Our target is a bacterial protein of the nuclear transport factor 2 family, or possibly one domain of it.

Target sequence: MDPSNQGVKPKLDGLITEFFRAVSFETGGVPPYETIRDLFIERALLIKNVGTTPEISSVDEFIRPREALVRSGTLARFHEAEVSESTLIFGNVAHRFSAYTKSGTSSGIAFEARGMITTQFINTPAGWKMSAMA

The site is built mostly from strands. One runs from the target's Ile109 to Arg114, with Lys48, Glu55 and Lys102 on others, Val50 in a loop and Arg66 on a helix.

We start from this nanobody: EVQLVESGGGLVQAGGSLRLSCAASGSTFGNYSMGWYRQAPGKQRVVVASIYSSGTTKYSNSVKGRFTISRDNAKNTVYLQMNSLKPEDTAVYYCWLIDGDESKYWGQGTQVTVSS

Structure prediction before any mutation:
């Protein structure tokens, strides 16, 4: 195990960058949602808490509905990017608070969104992975 | 879940004005795209105005120059100022919101009737 935090931050940056790349696609494209599974531990949680009740998903429960939206043409374009972050690393765990932007076309309507994501990471025998994203 | 409640509809003479309001419940929604659809009897819903998280607005050609969309983020409320109303503007007006996970929400609608 590398005891230095200096090499850890770029690995965490890479996980986040790859997540945003995997969910993003241009009109006519097919997003590589399957690559998201490699970024997370098996029991990871993805949480949406926009309304009054949290929606808690496994990685597959996150991917499957989005694949359906793309396949039906309902989601025709999507772009998500991190614009700023604050990352704390302690041993084999880490936390990241990110500002993001999103844009796309849903049901023929162009949309934009911005917000914050909190991400938890753990170091595993296979390397750093995400354990939760909310 | 997100709930949207429209108000401000009614009967108005051609050439008149109305101001529609849409209050959103839940989290602060200034970070999301919101807007208005309308649906006239026997016709499909048509997007009339949108306001994005950036504050940028977009209008259908049929309402451009007559309608103005705005939002008050402190009140989680979006407005549609409708001026120079015409009989063809008669419809049920629905507020909509598209959140950061691409889910689309809309309310129960408010009736606008423009008499000649």

Numbering is sequential along each chain, with no antibody scheme. All structures and effects here come from a prediction model, and real binding may differ. Each variant is made from the best design so far, the incumbent, and compared with it.

## Variant 1: CDR1 and CDR2

We begin with Ser33Gly/Tyr52Val. The binder's Ser33 lies against target Phe111 and hydrogen-bonds to the backbone of Glu112, while its Tyr52 rests on target Ala110 and Glu112.

Predicted binding is weaker, and we keep the starting design. The model cannot place the variant reliably. Shrinking both side chains probably leaves that strand poorly covered.

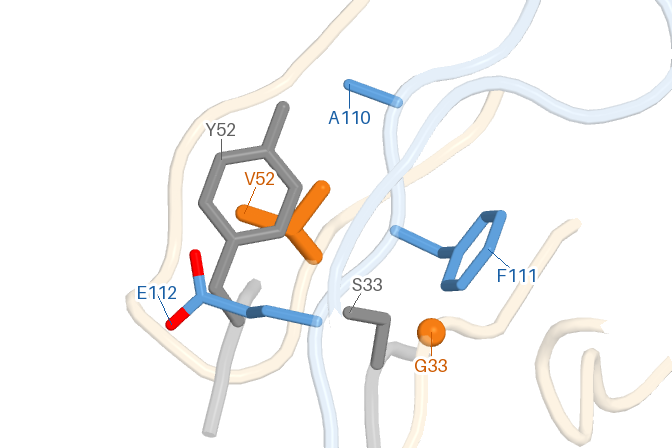
Ser33Gly/Tyr52Val beside target Ala110, Phe111 and Glu112, with old side chains gray, new ones orange and target residues blue. The close-ups each come from a single predicted structure, whose polar contacts are dashed; the description keeps to bonds found in a majority of the models.

## Variant 2: CDR3

Next comes Gly100Ile/Lys104Leu. The backbone of binder Gly100 hydrogen-bonds to target Lys102, and binder Lys104 only grazes target Ser107 and Ile109.

Predicted binding is much stronger, making this the incumbent. The nanobody shifts: Ile100 keeps the backbone bond and adds contact with target Val50, and Leu104 settles against target Ser107 and Ile109. Burying nonpolar surface plausibly outweighs binder Asn31 losing hold of target Arg114, though we cannot divide the credit between the mutations.

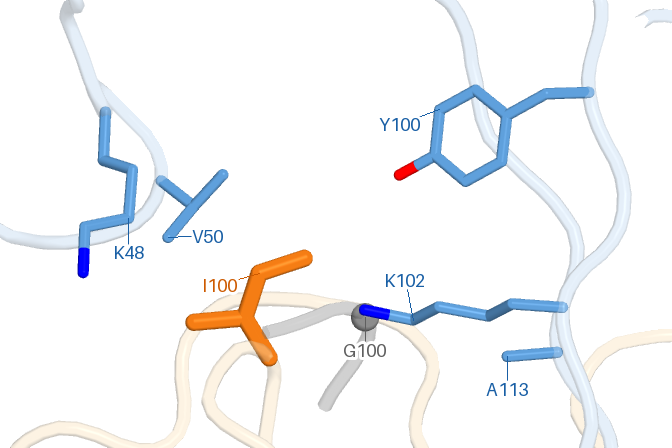
Gly100Ile with target Lys48, Val50 and Lys102.

## Variant 3: CDR1

Now take Asn31Asp/Ser33Thr. Binder Asn31 has no stable partner, while Ser33 still meets target Phe111 and the Glu112 backbone.

The pair is predicted to impair binding and is dropped. Thr33 keeps serine's contacts, and Asp31 merely brushes target Glu112 through Arg114. Elsewhere, binder Phe29 leaves target Val50 and binder Tyr52 leaves target Phe111. Those losses may matter more than the local chemistry.

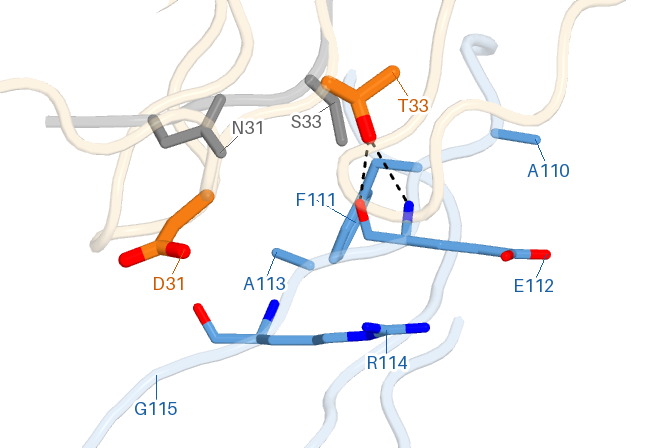
Asn31Asp/Ser33Thr along target Phe111 through Arg114.

## Variant 4: CDR2 and CDR3

Ser53Val/Leu104His changes a serine that touches target Ala113 and bonds to the Arg114 backbone, and the leucine on target Ser107 and Ile109.

Predicted binding is far weaker, so the incumbent stays. No dependable pose emerges. Valine cannot hydrogen-bond through its side chain, and histidine is more polar than leucine; either could contribute.

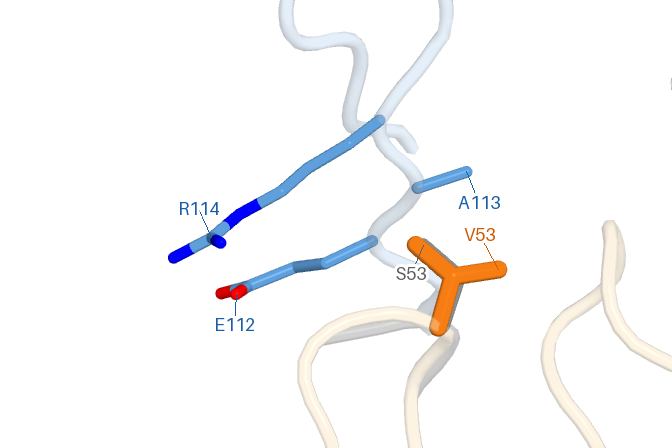
Ser53Val, laid onto the earlier design's pose, near target Glu112, Ala113 and Arg114.

## Variant 5: CDR1 and CDR3

Tyr32Asn/Ser103Thr alters two peripheral binder residues: Tyr32 skims target Val50, and Ser103 skims target Ser106.

We get weaker predicted binding and keep neither. Asn32 finds no lasting partner, and Thr103 remains marginal. Binder Phe29 and Val47 lose their packing while Ile98 and Ile100 gain some, so the contacts offer no clear explanation.

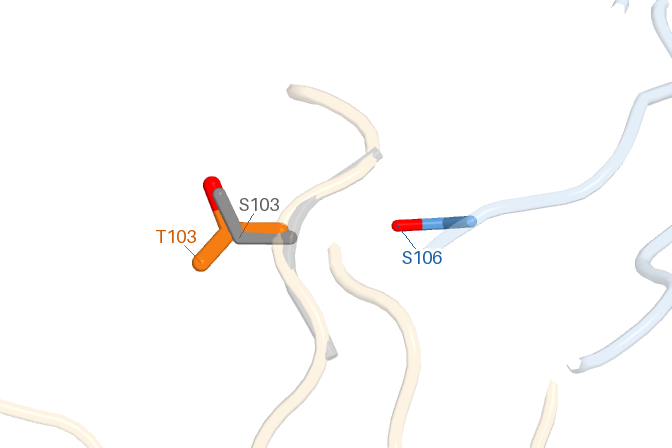
Ser103Thr beside target Ser106.

## Variant 6: CDR2 and CDR3

Consider Tyr52Gly/Trp96Tyr/Asp101Glu. Binder Tyr52 covers target Phe111 and Glu112, and Trp96 covers target Ile109. Binder Asp101 forms a salt bridge with target Lys48, close to the target's negatively charged Glu55.

These mutations are predicted to impair binding severely and are discarded. The model finds no convincing arrangement. Removing one aromatic side chain and shrinking another may cost too much packing, while glutamate retains the potentially awkward charge.

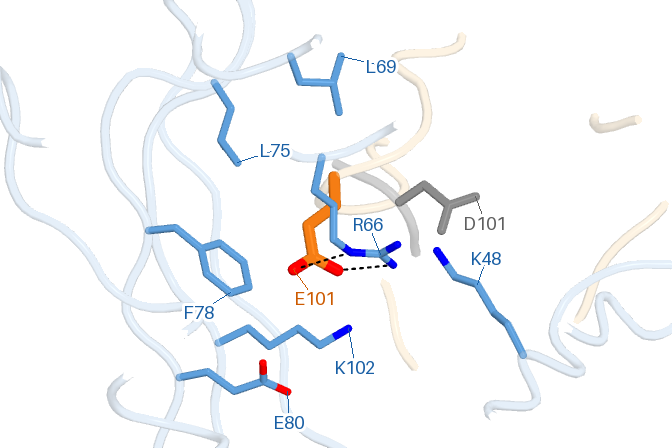
Asp101Glu among target Lys48, Arg66 and Lys102.

## Variant 7: CDR1 and CDR3

Phe29Gln/Asp101Trp replaces the phenylalanine on target Val50 and Gly51, and that same aspartate paired with target Lys48.

Predicted binding is much weaker, and the incumbent holds. The pose is again uncertain. Tryptophan may be too bulky for this charged spot, and glutamine may suit the loop less well.

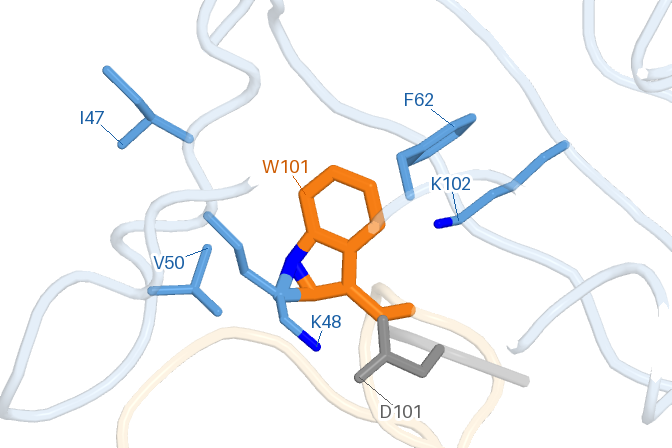
Asp101Trp with target Lys48, Val50 and Lys102.

## Variant 8: CDR1 and CDR3

We turn to Tyr32Leu/Ser33Thr/Asp101Asn. Binder Tyr32 hardly reaches target Val50, Ser33 meets target Phe111 and Glu112, and Asp101 sits by target Lys48 and Glu55.

Predicted binding is stronger, and all three carry forward. Asn101 hydrogen-bonds to both target Lys48 and Glu55, as a neutral amide can without charge repulsion. Thr33 keeps serine's contacts and pairs backbones with target Glu112, Leu32 stays marginal, and binder Asn31 regains target Arg114. Relieving repulsion is a plausible cause, but it is not tested alone.

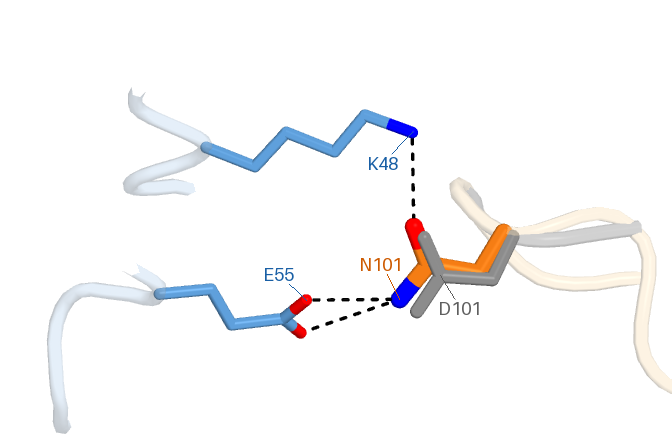
Asp101Asn with target Lys48 and Glu55.

## Variant 9: CDR3

Ile100Gly/Leu104Asn removes the binder's isoleucine from target Lys48 and Val50, and its leucine from target Ser107 and Ile109.

The result is far weaker predicted binding, so both stay as they were. Gly100 makes backbone hydrogen bonds, and Asn104 bonds to target Ser106 and Ser107. But neither packs against target Val50 or Ile109, and binder Asn31 loses its bonds to target Arg114. New hydrogen bonds apparently cannot repay those losses.

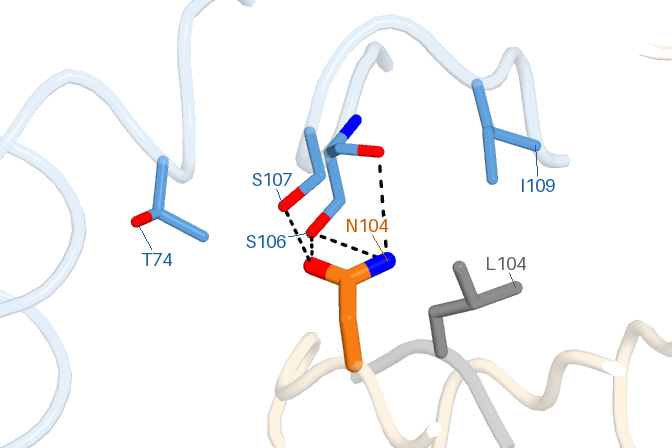
Leu104Asn near target Ser106, Ser107 and Ile109.

## Variant 10: CDR1 and CDR3

With Asn31Gln/Asn101Gly we change two binder asparagines: Asn31 bonds to target Arg114, and Asn101 to target Lys48 and Glu55.

This is predicted to impair binding, leaving the incumbent in place. Both replacements make only glancing contact. Glutamine may be too long to preserve the geometry, and glycine has no side chain to bond with.

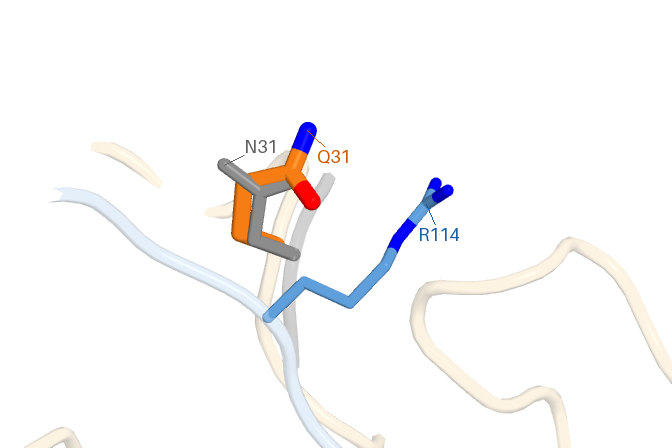
Asn31Gln beside target Arg114.

## Variant 11: CDR1 and CDR2

In Asn31Asp/Ser53Tyr, both original binder residues touch and hydrogen-bond to target Arg114, with Ser53 also against target Ala113.

The combination is predicted to improve binding and becomes the incumbent. Asp31 keeps the backbone pairing and forms a salt bridge with target Arg114, while Tyr53 spreads across target Glu112 through Arg114. Opposite charges and broader packing may both help. Recall that Asp31 made no such bridge in variant 3, which suggests that it depends on the surrounding residues.

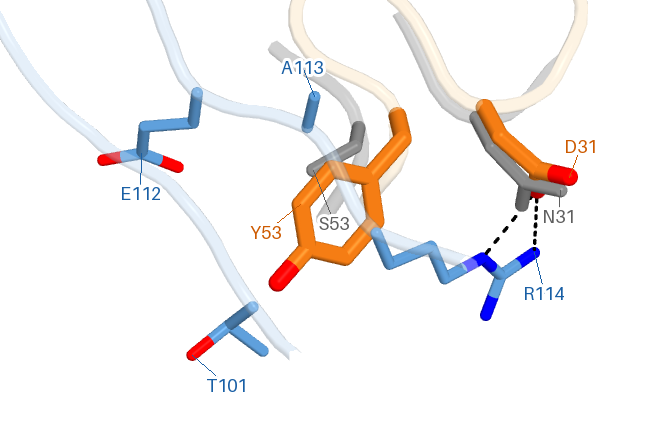
Asn31Asp/Ser53Tyr with target Glu112, Ala113 and Arg114.

## Variant 12: CDR1

Next is Ser27Glu/Thr33Glu. Binder Ser27 bonds to the backbone of target Val50, and Thr33 to that of target Glu112 while touching Phe111.

Predicted binding becomes much weaker, and we keep the incumbent. The model settles on no reliable pose. Long, charged glutamates probably substitute poorly for short hydroxyl side chains that donate hydrogen bonds to backbone.

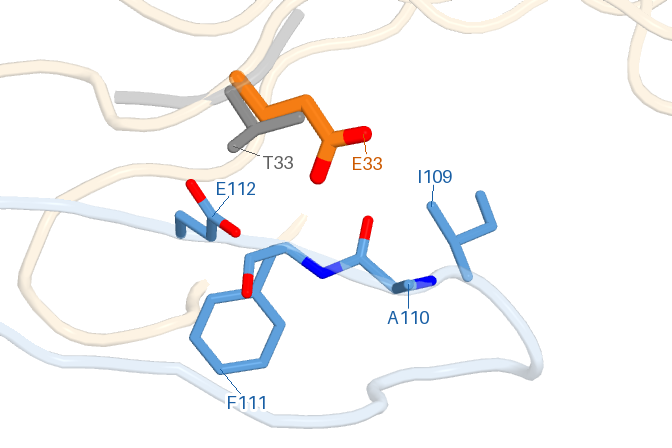
Thr33Glu, laid onto the earlier design's pose, beside target Ile109 through Glu112.

## Variant 13: CDR1 and CDR2

Thr33Ala/Tyr53Ser trims the threonine on target Phe111 and Glu112, and the tyrosine spanning target Glu112 through Arg114.

The pair is predicted to impair binding greatly and is set aside. Neither new residue holds the target. Binder Asp31 also leaves target Arg114, while binder Thr28 and Phe29 find contacts around the target's Gly51. The nanobody seems to have slipped off the strand.

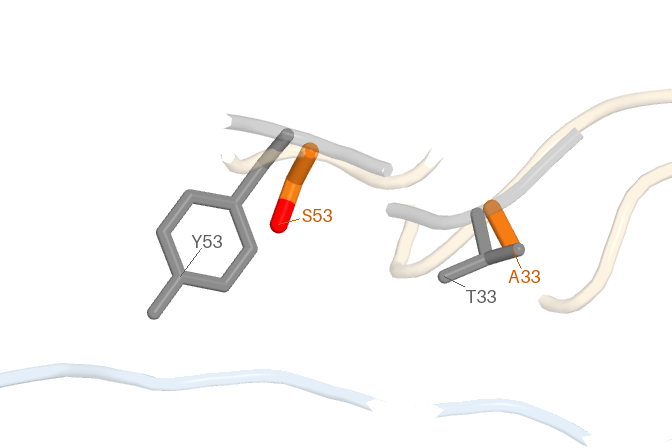
Thr33Ala/Tyr53Ser, with the old binder laid onto the new pose and no target residue close enough to draw.

## Variant 14: CDR2 and CDR3

Tyr53Ser/Ile100Gly/Asn101Asp restores three starting residues. Binder Tyr53 covers target Glu112 through Arg114, Ile100 covers target Lys48 and Val50, and Asn101 bonds to target Lys48 and Glu55.

Predicted binding is far weaker, so the incumbent remains. Ser53 no longer reaches target Glu112, Gly100 keeps only its backbone bond, and Asp101 regains its salt bridge along with the unfavorable charge near target Glu55. Lost packing and renewed repulsion likely combine.

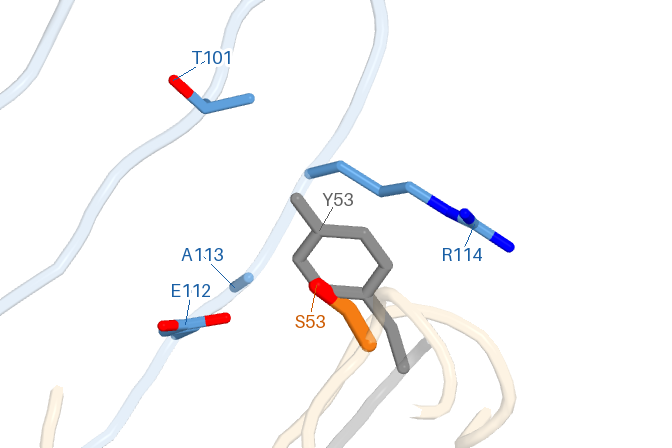
Tyr53Ser beside target Glu112, Ala113 and Arg114.

## Variant 15: CDR1 and CDR2

Thr33Tyr/Tyr53Val changes the threonine against target Phe111 and Glu112, and the tyrosine along target Glu112 through Arg114.

Here predicted binding is much weaker, and neither mutation is kept. No trustworthy pose appears. Tyrosine may crowd position 33, while valine offers less surface at 53.

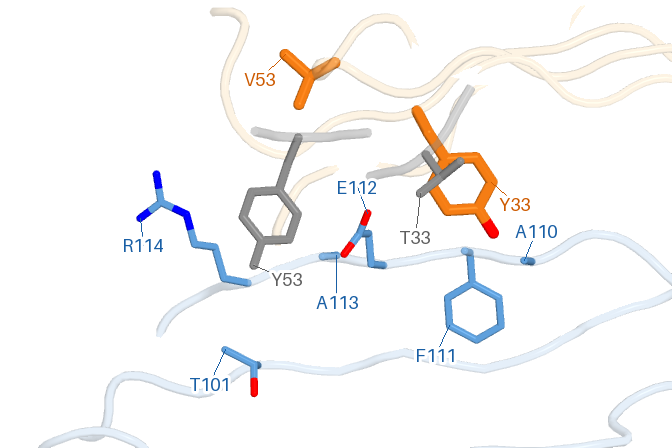
Thr33Tyr/Tyr53Val along target Ala110 through Arg114.

## What the target wants

The best design is variant 11, carrying Asn31Asp/Tyr32Leu/Ser33Thr/Ser53Tyr/Gly100Ile/Asp101Asn/Lys104Leu. Its interface is modelled confidently, and its predicted binding is far stronger than at the start.

Final sequence: EVQLVESGGGLVQAGGSLRLSCAASGSTFGDLTMGWYRQAPGKQRVVVASIYYSGTTKYSNSVKGRFTISRDNAKNTVYLQMNSLKPEDTAVYYCWLIDINESLYWGQGTQVTVSS

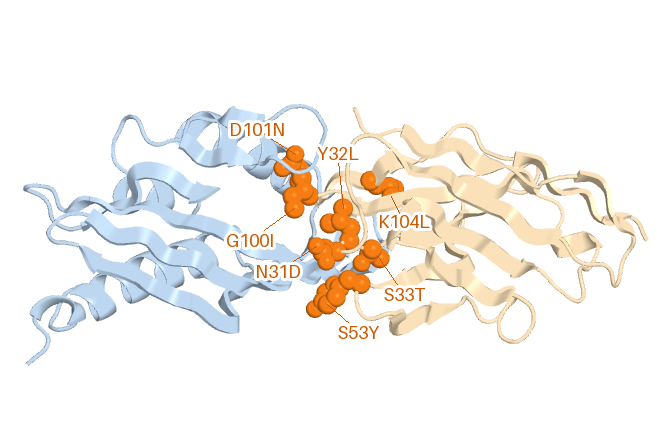
The final complex, target pale blue and binder pale orange, with side chains that differ from the start as orange spheres.

Because mutations always came in groups, individual preferences are inferences. The predictions favor nonpolar cover for the target's Val50, Ile109 and Phe111, supplied by binder Ile100, Leu104, Trp96, Ile98 and Tyr52. Along the target's Glu112 to Arg114, they favor a small hydroxyl side chain at binder position 33, tyrosine at 53 and, in that setting, aspartate at 31.

They also favor a neutral amide at binder position 101, by target Lys48 and Glu55. Binder Glu102, never mutated, forms salt bridges with target Arg66 and Lys102, and binder Ser27 bonds to the target's Val50 backbone.

The predictions argue against shrinking Tyr52, glycine at 100, polar residues at 104, valine at 53, bulk or charge at 101, and anything large, charged or lacking a hydroxyl at 33.